The starting design is a 64-residue helical minibinder set against a pyridoxamine 5'-phosphate oxidase family protein from Alphaproteobacteria.

Target: MPARTDPIRETDEAARALAARLLREARTASLAVIDPSDGSPFVSRIAFGLAPDGTPLSLVSDLAAHARAMRADPRVSLLLGEPGAKGDPLTYPRLTVQARAEFVPAQAEVRGALRRAWIAVHPKAALYADFSDFHYLWLHPASAFLNAGFGKAYALSRNDLKLTKRLD

Starting design: QFTREDYAELEQFREEFLEELIKADDKKENGEDDSAEKMDNPEFVDFFRKKYEKAKRKLLKKLQ

Predicted structure:
């Protein structure tokens, strides 16, 4: 007899909208990287935002251990969404994004647009964004896992994270 | 190649410098000075960038 049900819940518009909201609203993320010295995970907080095309973006210093790690192995994971102050912290929505890091070259033409988008949501970064050890970082999503809270969880593809409606 | 301890020292250097820079900017935002120009003033930003880069080079040389 053919199976009539798929045990995996269909991605719905509410799940996609919540994931998109978490991406748009996040100003920090927890970043997991592969430590090149022993292959162990290393977790740190990074500043977070979106490039004009919606690609996840950060600004990182080469003086940071996570920058060395990402240059050695670009596979990363991000956790977005902070618990609120009330109730059980594990009921608040959060998004895990599996991604690959790509450093933006200092002389890339796109850097100006990334800087403008970054400063719009991180205005204090204007004080240090042009220091020579700071680089913009693309965080290219491969897949994601949304915990919407209260027992609702979804596996999301790269396409589920895209914002296909853009202003002209 | 930097050890974990070297990266901790580099992180402390960066955090202390940037915190001090941000605090200097915040004093004007708290109404102690009506200058709107620290983040938008290229001379202020350039002065601190040069100071940061000099201190960074000295620290990197010490660690190597």

The binder's first helix runs from the target's Leu63 and Ala64 past its Phe131 and Leu127 to salt bridges with its Lys124. The third helix also meets target Leu127 and Phe131, and makes hydrogen bonds to target Ser132 and Asp133. Every structure and effect on binding here is a computational judgment of a predicted interface, not a measurement.

Each variant is made from the current lead, initially the starting design, and its changes are kept only if it ranks higher.

## Variant 1

What does L18Q/D26N/E53D do across the first and third helices?

Predicted affinity decreases sharply, and no reliable pose emerges. In the lead, Leu18 rests against target Tyr128 and Phe131, Asp26 pairs with target Lys124, and Glu53 hydrogen-bonds to target Ser132. Added polarity, lost charge and shorter reach could each contribute.

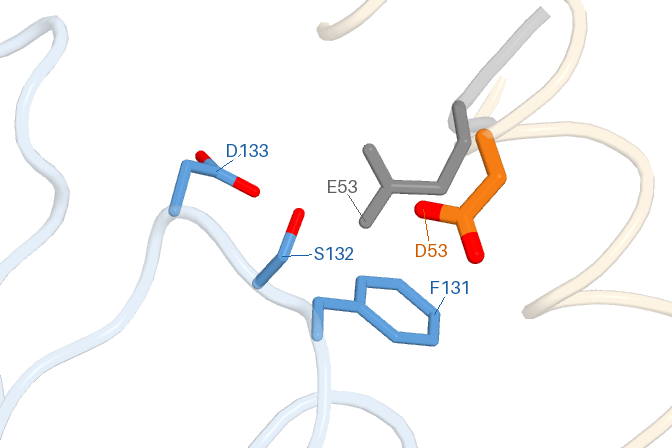
E53D near target Phe131, Ser132 and Asp133, with the old side chain gray, the new one orange and target residues blue. The close-ups each come from a single predicted structure, whose polar contacts are dashed; the text follows the consensus of the predictions, so the two can differ.

## Variant 2

How does M39N/K56L, in a loop and the third helix, compare?

It is predicted to bind more weakly. Asn39 gives up methionine's contacts with target Pro123, Lys124 and Leu127. Leu56 still touches target Leu63 but, lacking lysine's amino group, cannot hydrogen-bond to target Ser132 or pair with target Asp133.

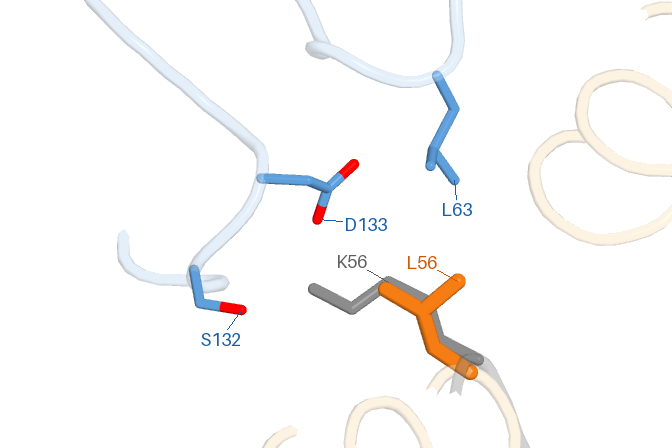
K56L with target Leu63, Ser132 and Asp133.

## Variant 3

What follows from E11P/R14H/V45R?

The variant ranks far lower, with no dependable placement on the target. Proline probably disturbs the first helix, close to where Arg14 lay against target Ser61 and Phe134. Arg45 also brings charge to a position that grazed the target's nonpolar Ala126 and Leu127.

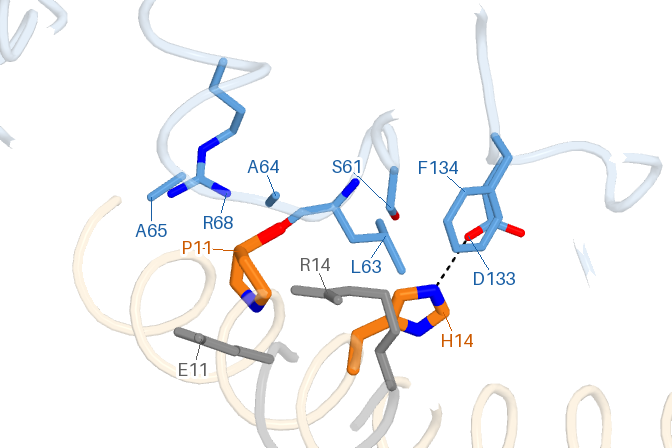
R14H and E11P with target Ser61, Leu63, Ala64, Ala65, Arg68 and Phe134.

## Variant 4

And E11L alone, in the first helix?

Predicted affinity is essentially unchanged, so the lead stays. Neither side chain keeps a steady hold on the target. Arg4 loses its salt bridge to target Asp35, and Met39 its contacts with target Lys124 and Leu127, suggesting that these matter little.

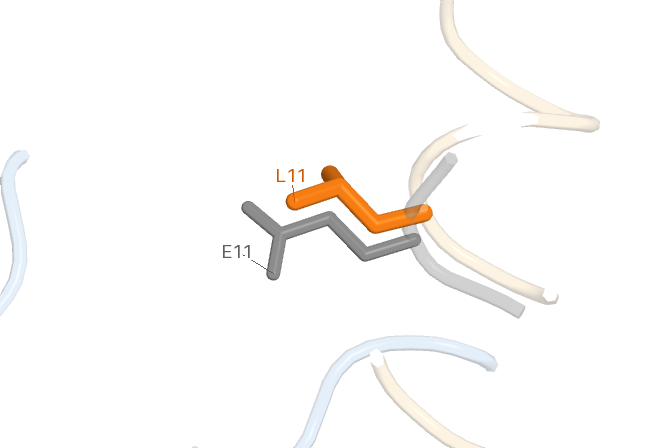
E11L, with no target residue near enough to be drawn.

## Variant 5

Where does F2Y/F44M rank?

It ranks about level with the current lead. Position 2, near the binder's N-terminus, has no consistent contact either way. Met44 only brushes target Leu127, where phenylalanine sat firmly, and Met39 also slips off that leucine, with little apparent cost.

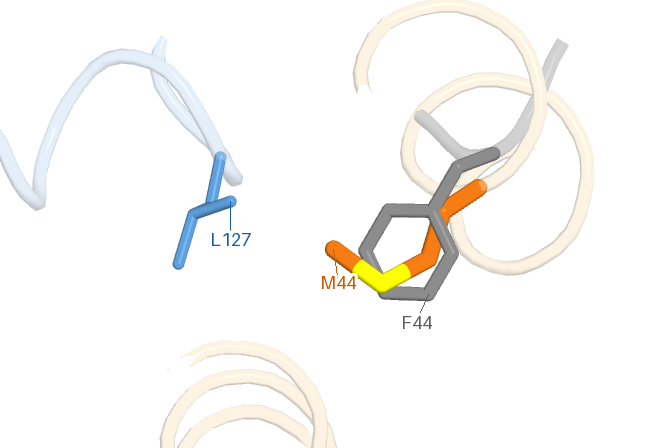
F44M beside target Leu127.

## Variant 6

What happens when R49A shortens a side chain in the third helix?

The change is expected to enhance affinity, and this variant becomes the current lead. Alanine touches target Phe131 just as arginine did. No new contact explains the gain, and a few are lost elsewhere; perhaps a flexible, charged side chain is costly to confine beside this ring.

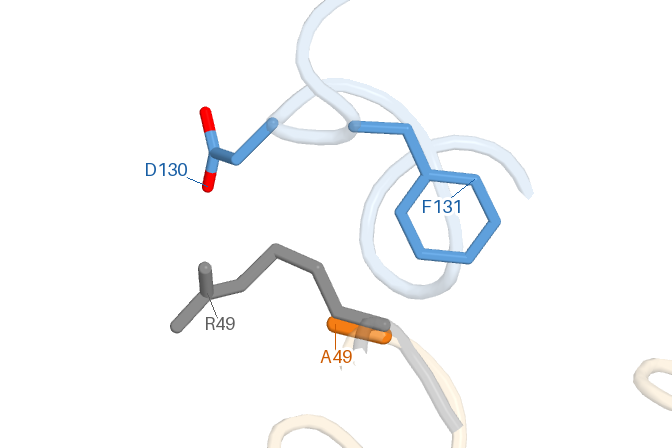
R49A with target Asp130 and Phe131.

## Variant 7

How does R14K/K56Y fare?

It is predicted to bind much more weakly. Lys14 stays in contact with the target but lacks the hydrogen bond that Arg14 makes, in the current lead, to the backbone of target Leu63. Tyr56 touches that leucine yet loses lysine's bonds to target Ser132 and Asp133. Tyr7 also leaves target Leu63, Ala64 and Ala65, so the damage may be distributed.

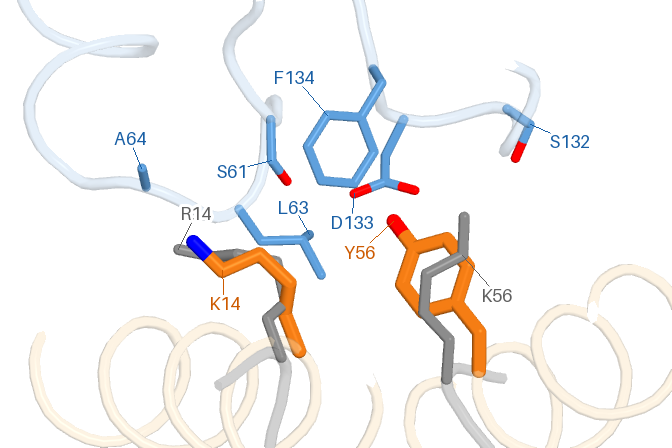
R14K and K56Y with target Ser61, Leu63, Ala64, Ser132, Asp133 and Phe134.

## Variant 8

What about R14E/Y52T/K56V?

This combination ranks far worse, and its pose is too uncertain to read. It reverses the charge at position 14, removes the Tyr52 ring from target Phe131 and Asp133, and removes the Lys56 salt bridge. The binder's greater negative charge may also suit that aspartate poorly.

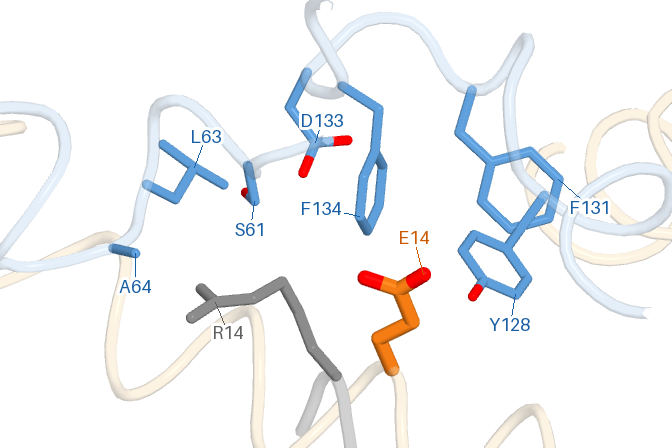
R14E, laid onto the earlier design's pose, with target Ser61, Leu63, Ala64, Tyr128, Phe131, Asp133 and Phe134.

## Variant 9

What comes of the two alanines in L10A/V45A?

Predicted affinity decreases. Ala10 hardly reaches target Leu63, which leucine covered, and Ala45 loses valine's light touch on target Ala126 and Leu127. Phe13 now meets target Leu63 and Arg4 gains polar contacts, but these apparently do not make up for the missing nonpolar bulk.

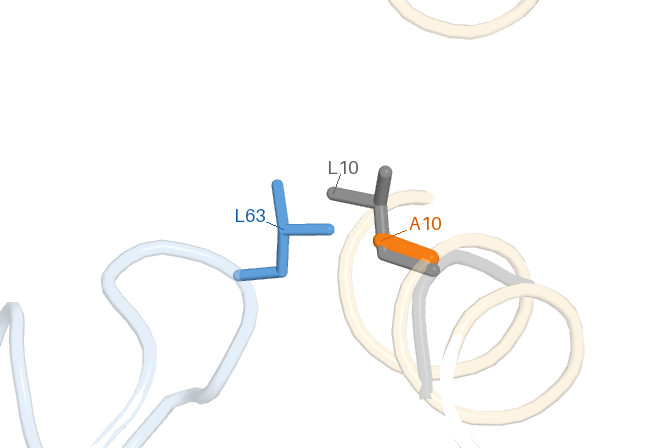
L10A beside target Leu63.

## Variant 10

How does E53Y affect the third helix's interface?

This single change is expected to reduce affinity greatly. Tyrosine lies against target Phe131 and Ser132 and keeps the hydrogen bond to the serine's backbone, but glutamate's other bond to that serine disappears, as does the one from Lys56. Arg14 loses contacts too. The polar network seems to outweigh any repulsion between Glu53 and target Asp133.

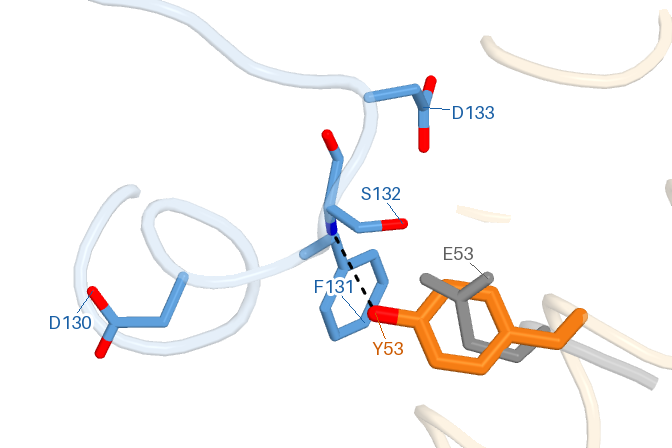
E53Y with target Asp130, Phe131, Ser132 and Asp133.

## Variant 11

What is the effect of F17L, midway along the first helix?

The variant is predicted to bind far more weakly. Phe17 meets target Phe131, whereas leucine makes no lasting contact, and gains at Arg4, Tyr7 and Leu18 do not compensate. The larger, flat ring probably helps enclose the target's phenylalanine and may also brace the binder's helices.

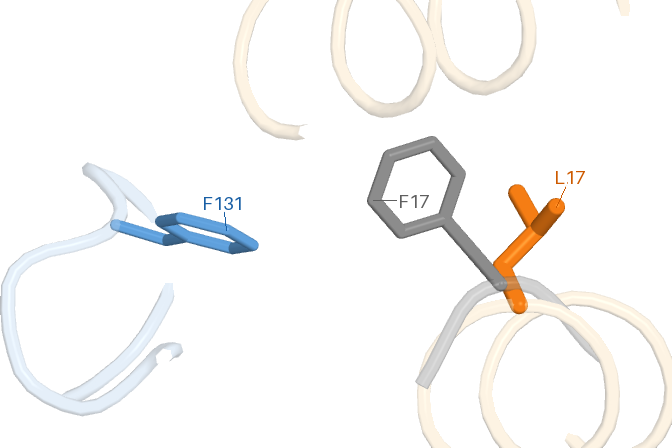
F17L beside target Phe131.

## Variant 12

How do the charges introduced by L10E/E53K play out?

Predicted affinity decreases steeply, leaving no trustworthy pose. Glu10 puts a carboxylate where leucine met the target's hydrophobic Leu63. Lys53 could in principle attract target Asp133, but cannot accept hydrogen bonds from target Ser132 as glutamate can. Either change could be responsible.

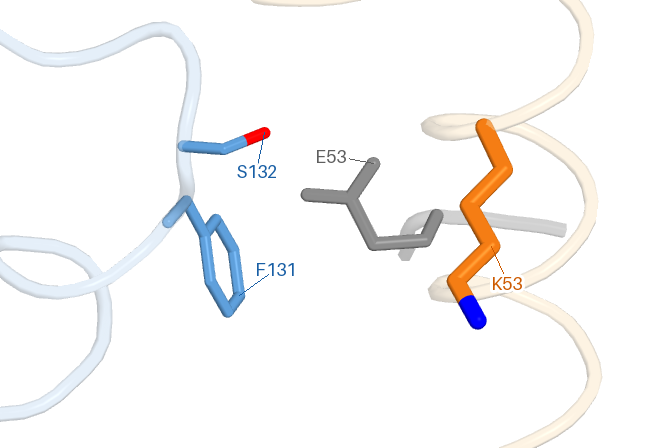
E53K with target Phe131 and Ser132.

## Variant 13

Where does F2Q/F17A land?

It ranks much lower. Gln2 loses a faint contact with target Leu63 and Arg68, Ala17 falls short of target Phe131, and Tyr7 and Arg14 shed contacts as well. Given the result for F17L, the missing ring at position 17 is the likelier cause.

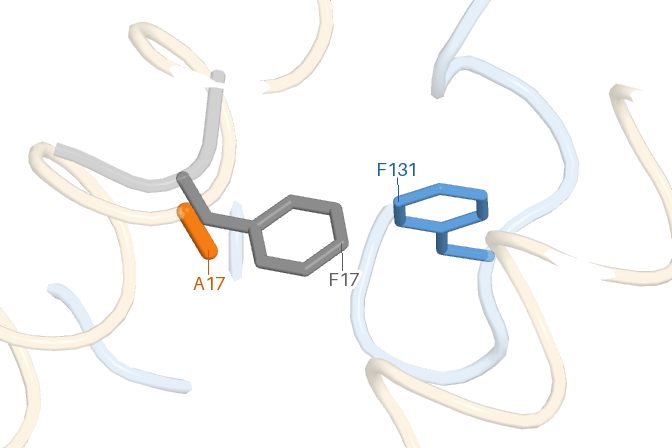
F17A beside target Phe131.

## Variant 14

What does L10M/E15D do in the first helix?

Predicted affinity increases, and both changes join R49A in the current lead. Met10 keeps the contact with target Leu63, while position 15 remains off the interface. Glu11 now touches target Ala64 and hydrogen-bonds to the backbone of target Ala65, and Arg4 regains target Asp35, although Arg14 leaves target Ser61 and Ala64. The helix may seat better, but neither change can be credited alone.

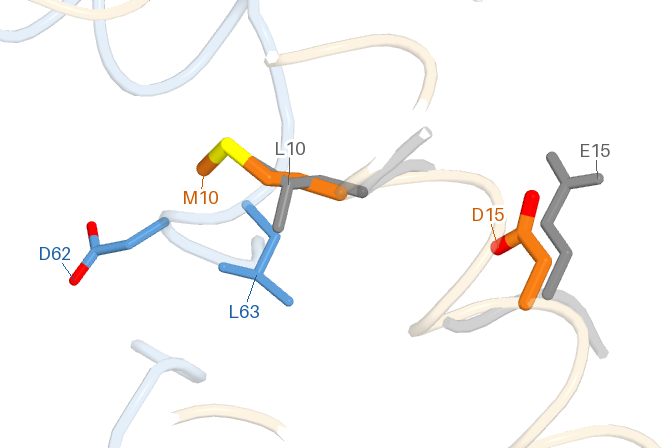
L10M and E15D with target Asp62 and Leu63.

## Variant 15

How does D26W/Y52H compare?

It ranks far worse. Trp26 forfeits the salt bridge to target Lys124 and finds no substitute. The smaller His52 still touches target Phe131 and hydrogen-bonds to target Asp133, but no longer lies against that aspartate. The binder shifts, with Met10 reaching target Ala65 and Arg68 as Tyr7 leaves target Leu63 and Ala64.

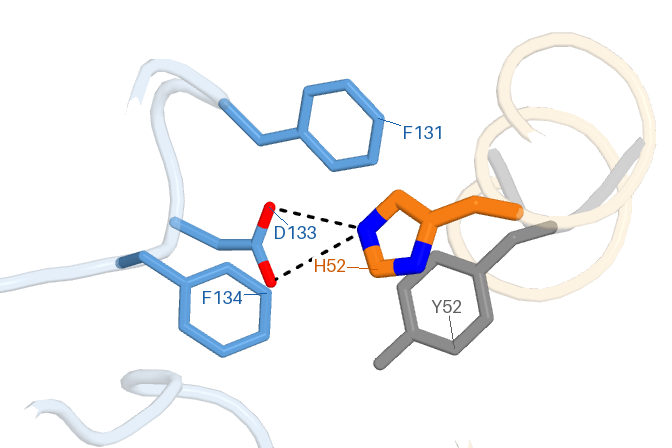
Y52H with target Phe131, Asp133 and Phe134, the old binder laid onto the new pose.

## Variant 16

What results from A36L/E37S/V45I, in the second and third helices?

The variant is predicted to bind more tightly, and all three changes pass into the current lead. Ile45, one carbon larger than valine, settles against target Leu127, which valine only skimmed. That hydrophobic fit is a plausible explanation, though positions 36 and 37, both off the interface, could help indirectly.

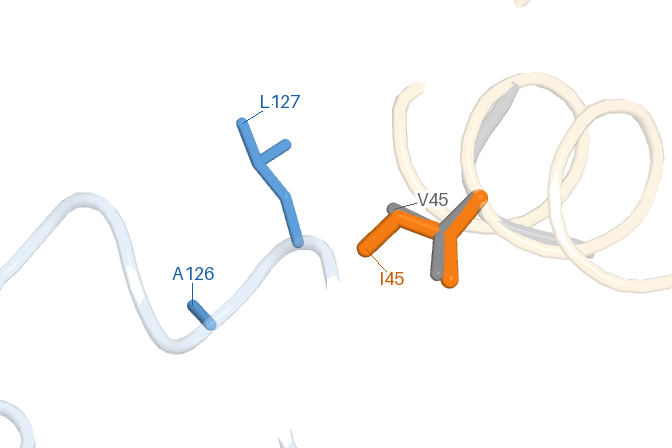
V45I with target Ala126 and Leu127.

## Variant 17

How does F44V/K56M fare in the third helix?

The pair is expected to reduce affinity. Val44 no longer reaches target Leu127. Met56 preserves lysine's close contacts with target Leu63 and Asp133, but not its salt bridge or its hydrogen bond to target Ser132. Glu53 also lets go of that serine's backbone, suggesting that Lys56 supports its neighbor.

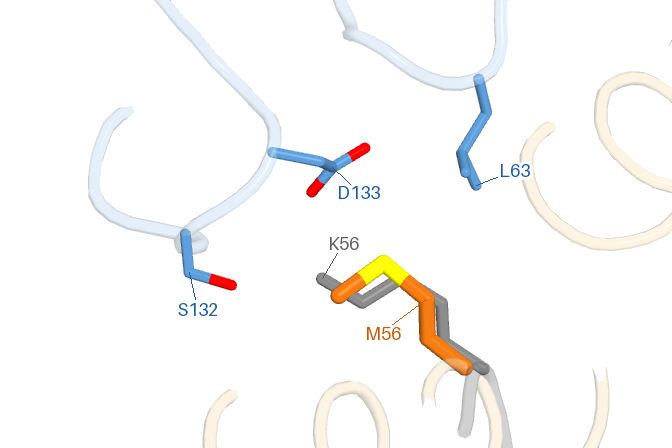
K56M with target Leu63, Ser132 and Asp133.

## Variant 18

What happens with L21M/F44L/Y52F?

Predicted affinity decreases substantially. Met21 adds target Tyr128 to its contacts with Leu127 and Phe131, but Leu44 comes off target Leu127. Phe52 keeps the ring contacts while lacking the hydroxyl that bonded to target Asp133. Leu18 loses target Phe131, and Glu53 the target's Ser132 backbone, so several small losses may add up.

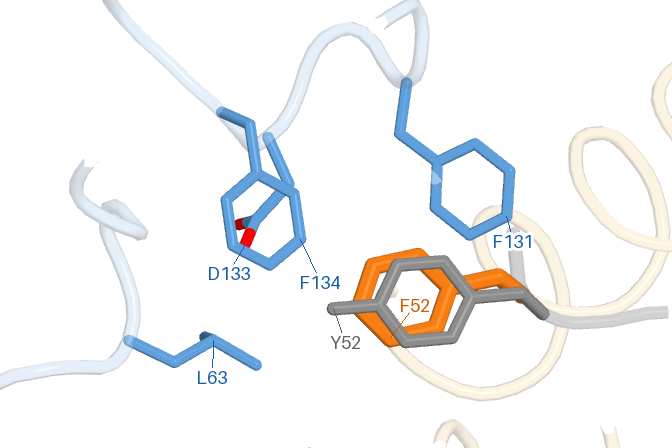
Y52F with target Leu63, Phe131, Asp133 and Phe134.

## Variant 19

What does A49W do in the third helix?

It ranks about the same, and Ala49 stays. Tryptophan touches target Phe131 just as alanine does. With room for either, the earlier gain from R49A more likely reflects removing arginine's charge or flexibility than making space.

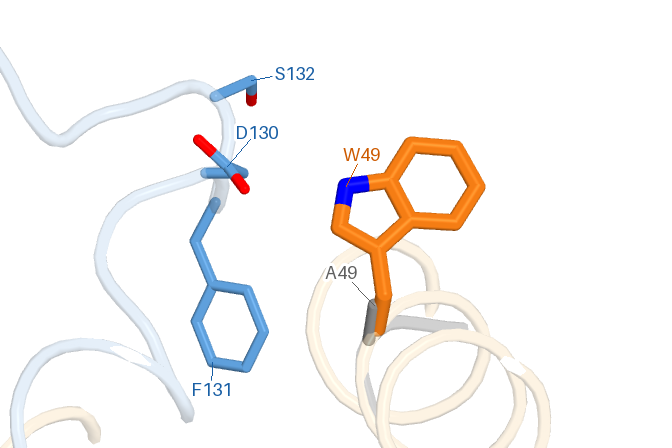
A49W with target Asp130, Phe131 and Ser132.

## What the target wants

The best design overall is variant 16, which carries L10M/E15D/A36L/E37S/V45I/R49A and ranks far higher than the start, with a confidently predicted interface.

Final design: QFTREDYAEMEQFRDEFLEELIKADDKKENGEDDSLSKMDNPEFIDFFAKKYEKAKRKLLKKLQ

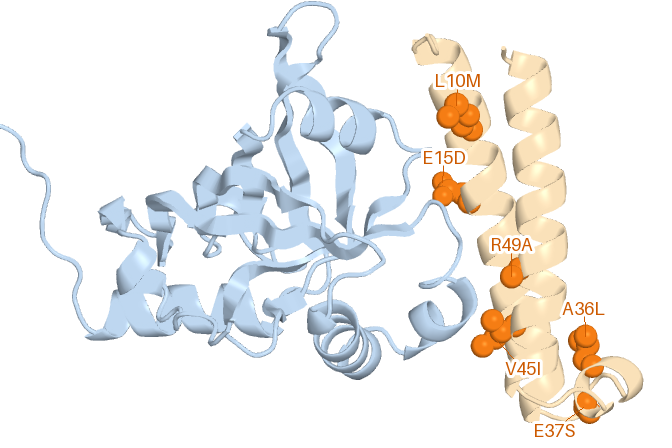
The whole final complex, target pale blue and binder pale orange, with side chains that differ from the start as orange spheres.

The predictions favor hydrophobic cover for the target's Leu127 and Phe131, supplied by the binder's Leu18, Leu21, Phe44 and Ile45, with an uncharged residue, small or large, at 49. They also favor keeping Phe17, although it makes no steady target contact in the final model. The target's Leu63 suits a sizable nonpolar residue at binder position 10, alongside Tyr7 and Phe13.

At the target's Ser132 and Asp133, the preference is for the polar groups of the binder's Tyr52, Glu53 and Lys56. Every variant altering one ranks lower, though only Glu53 is tested alone. Arg14, against target Phe134, and Asp26, which joins Asp25 in pairing with target Lys124, also look worth keeping on the evidence of combined changes.

The predictions disfavor shrinking the side chains at 10, 17 and 45, placing charge or proline within the hydrophobic stretch of either contacting helix, and trading the bonds to target Ser132 and Asp133 for nonpolar contact.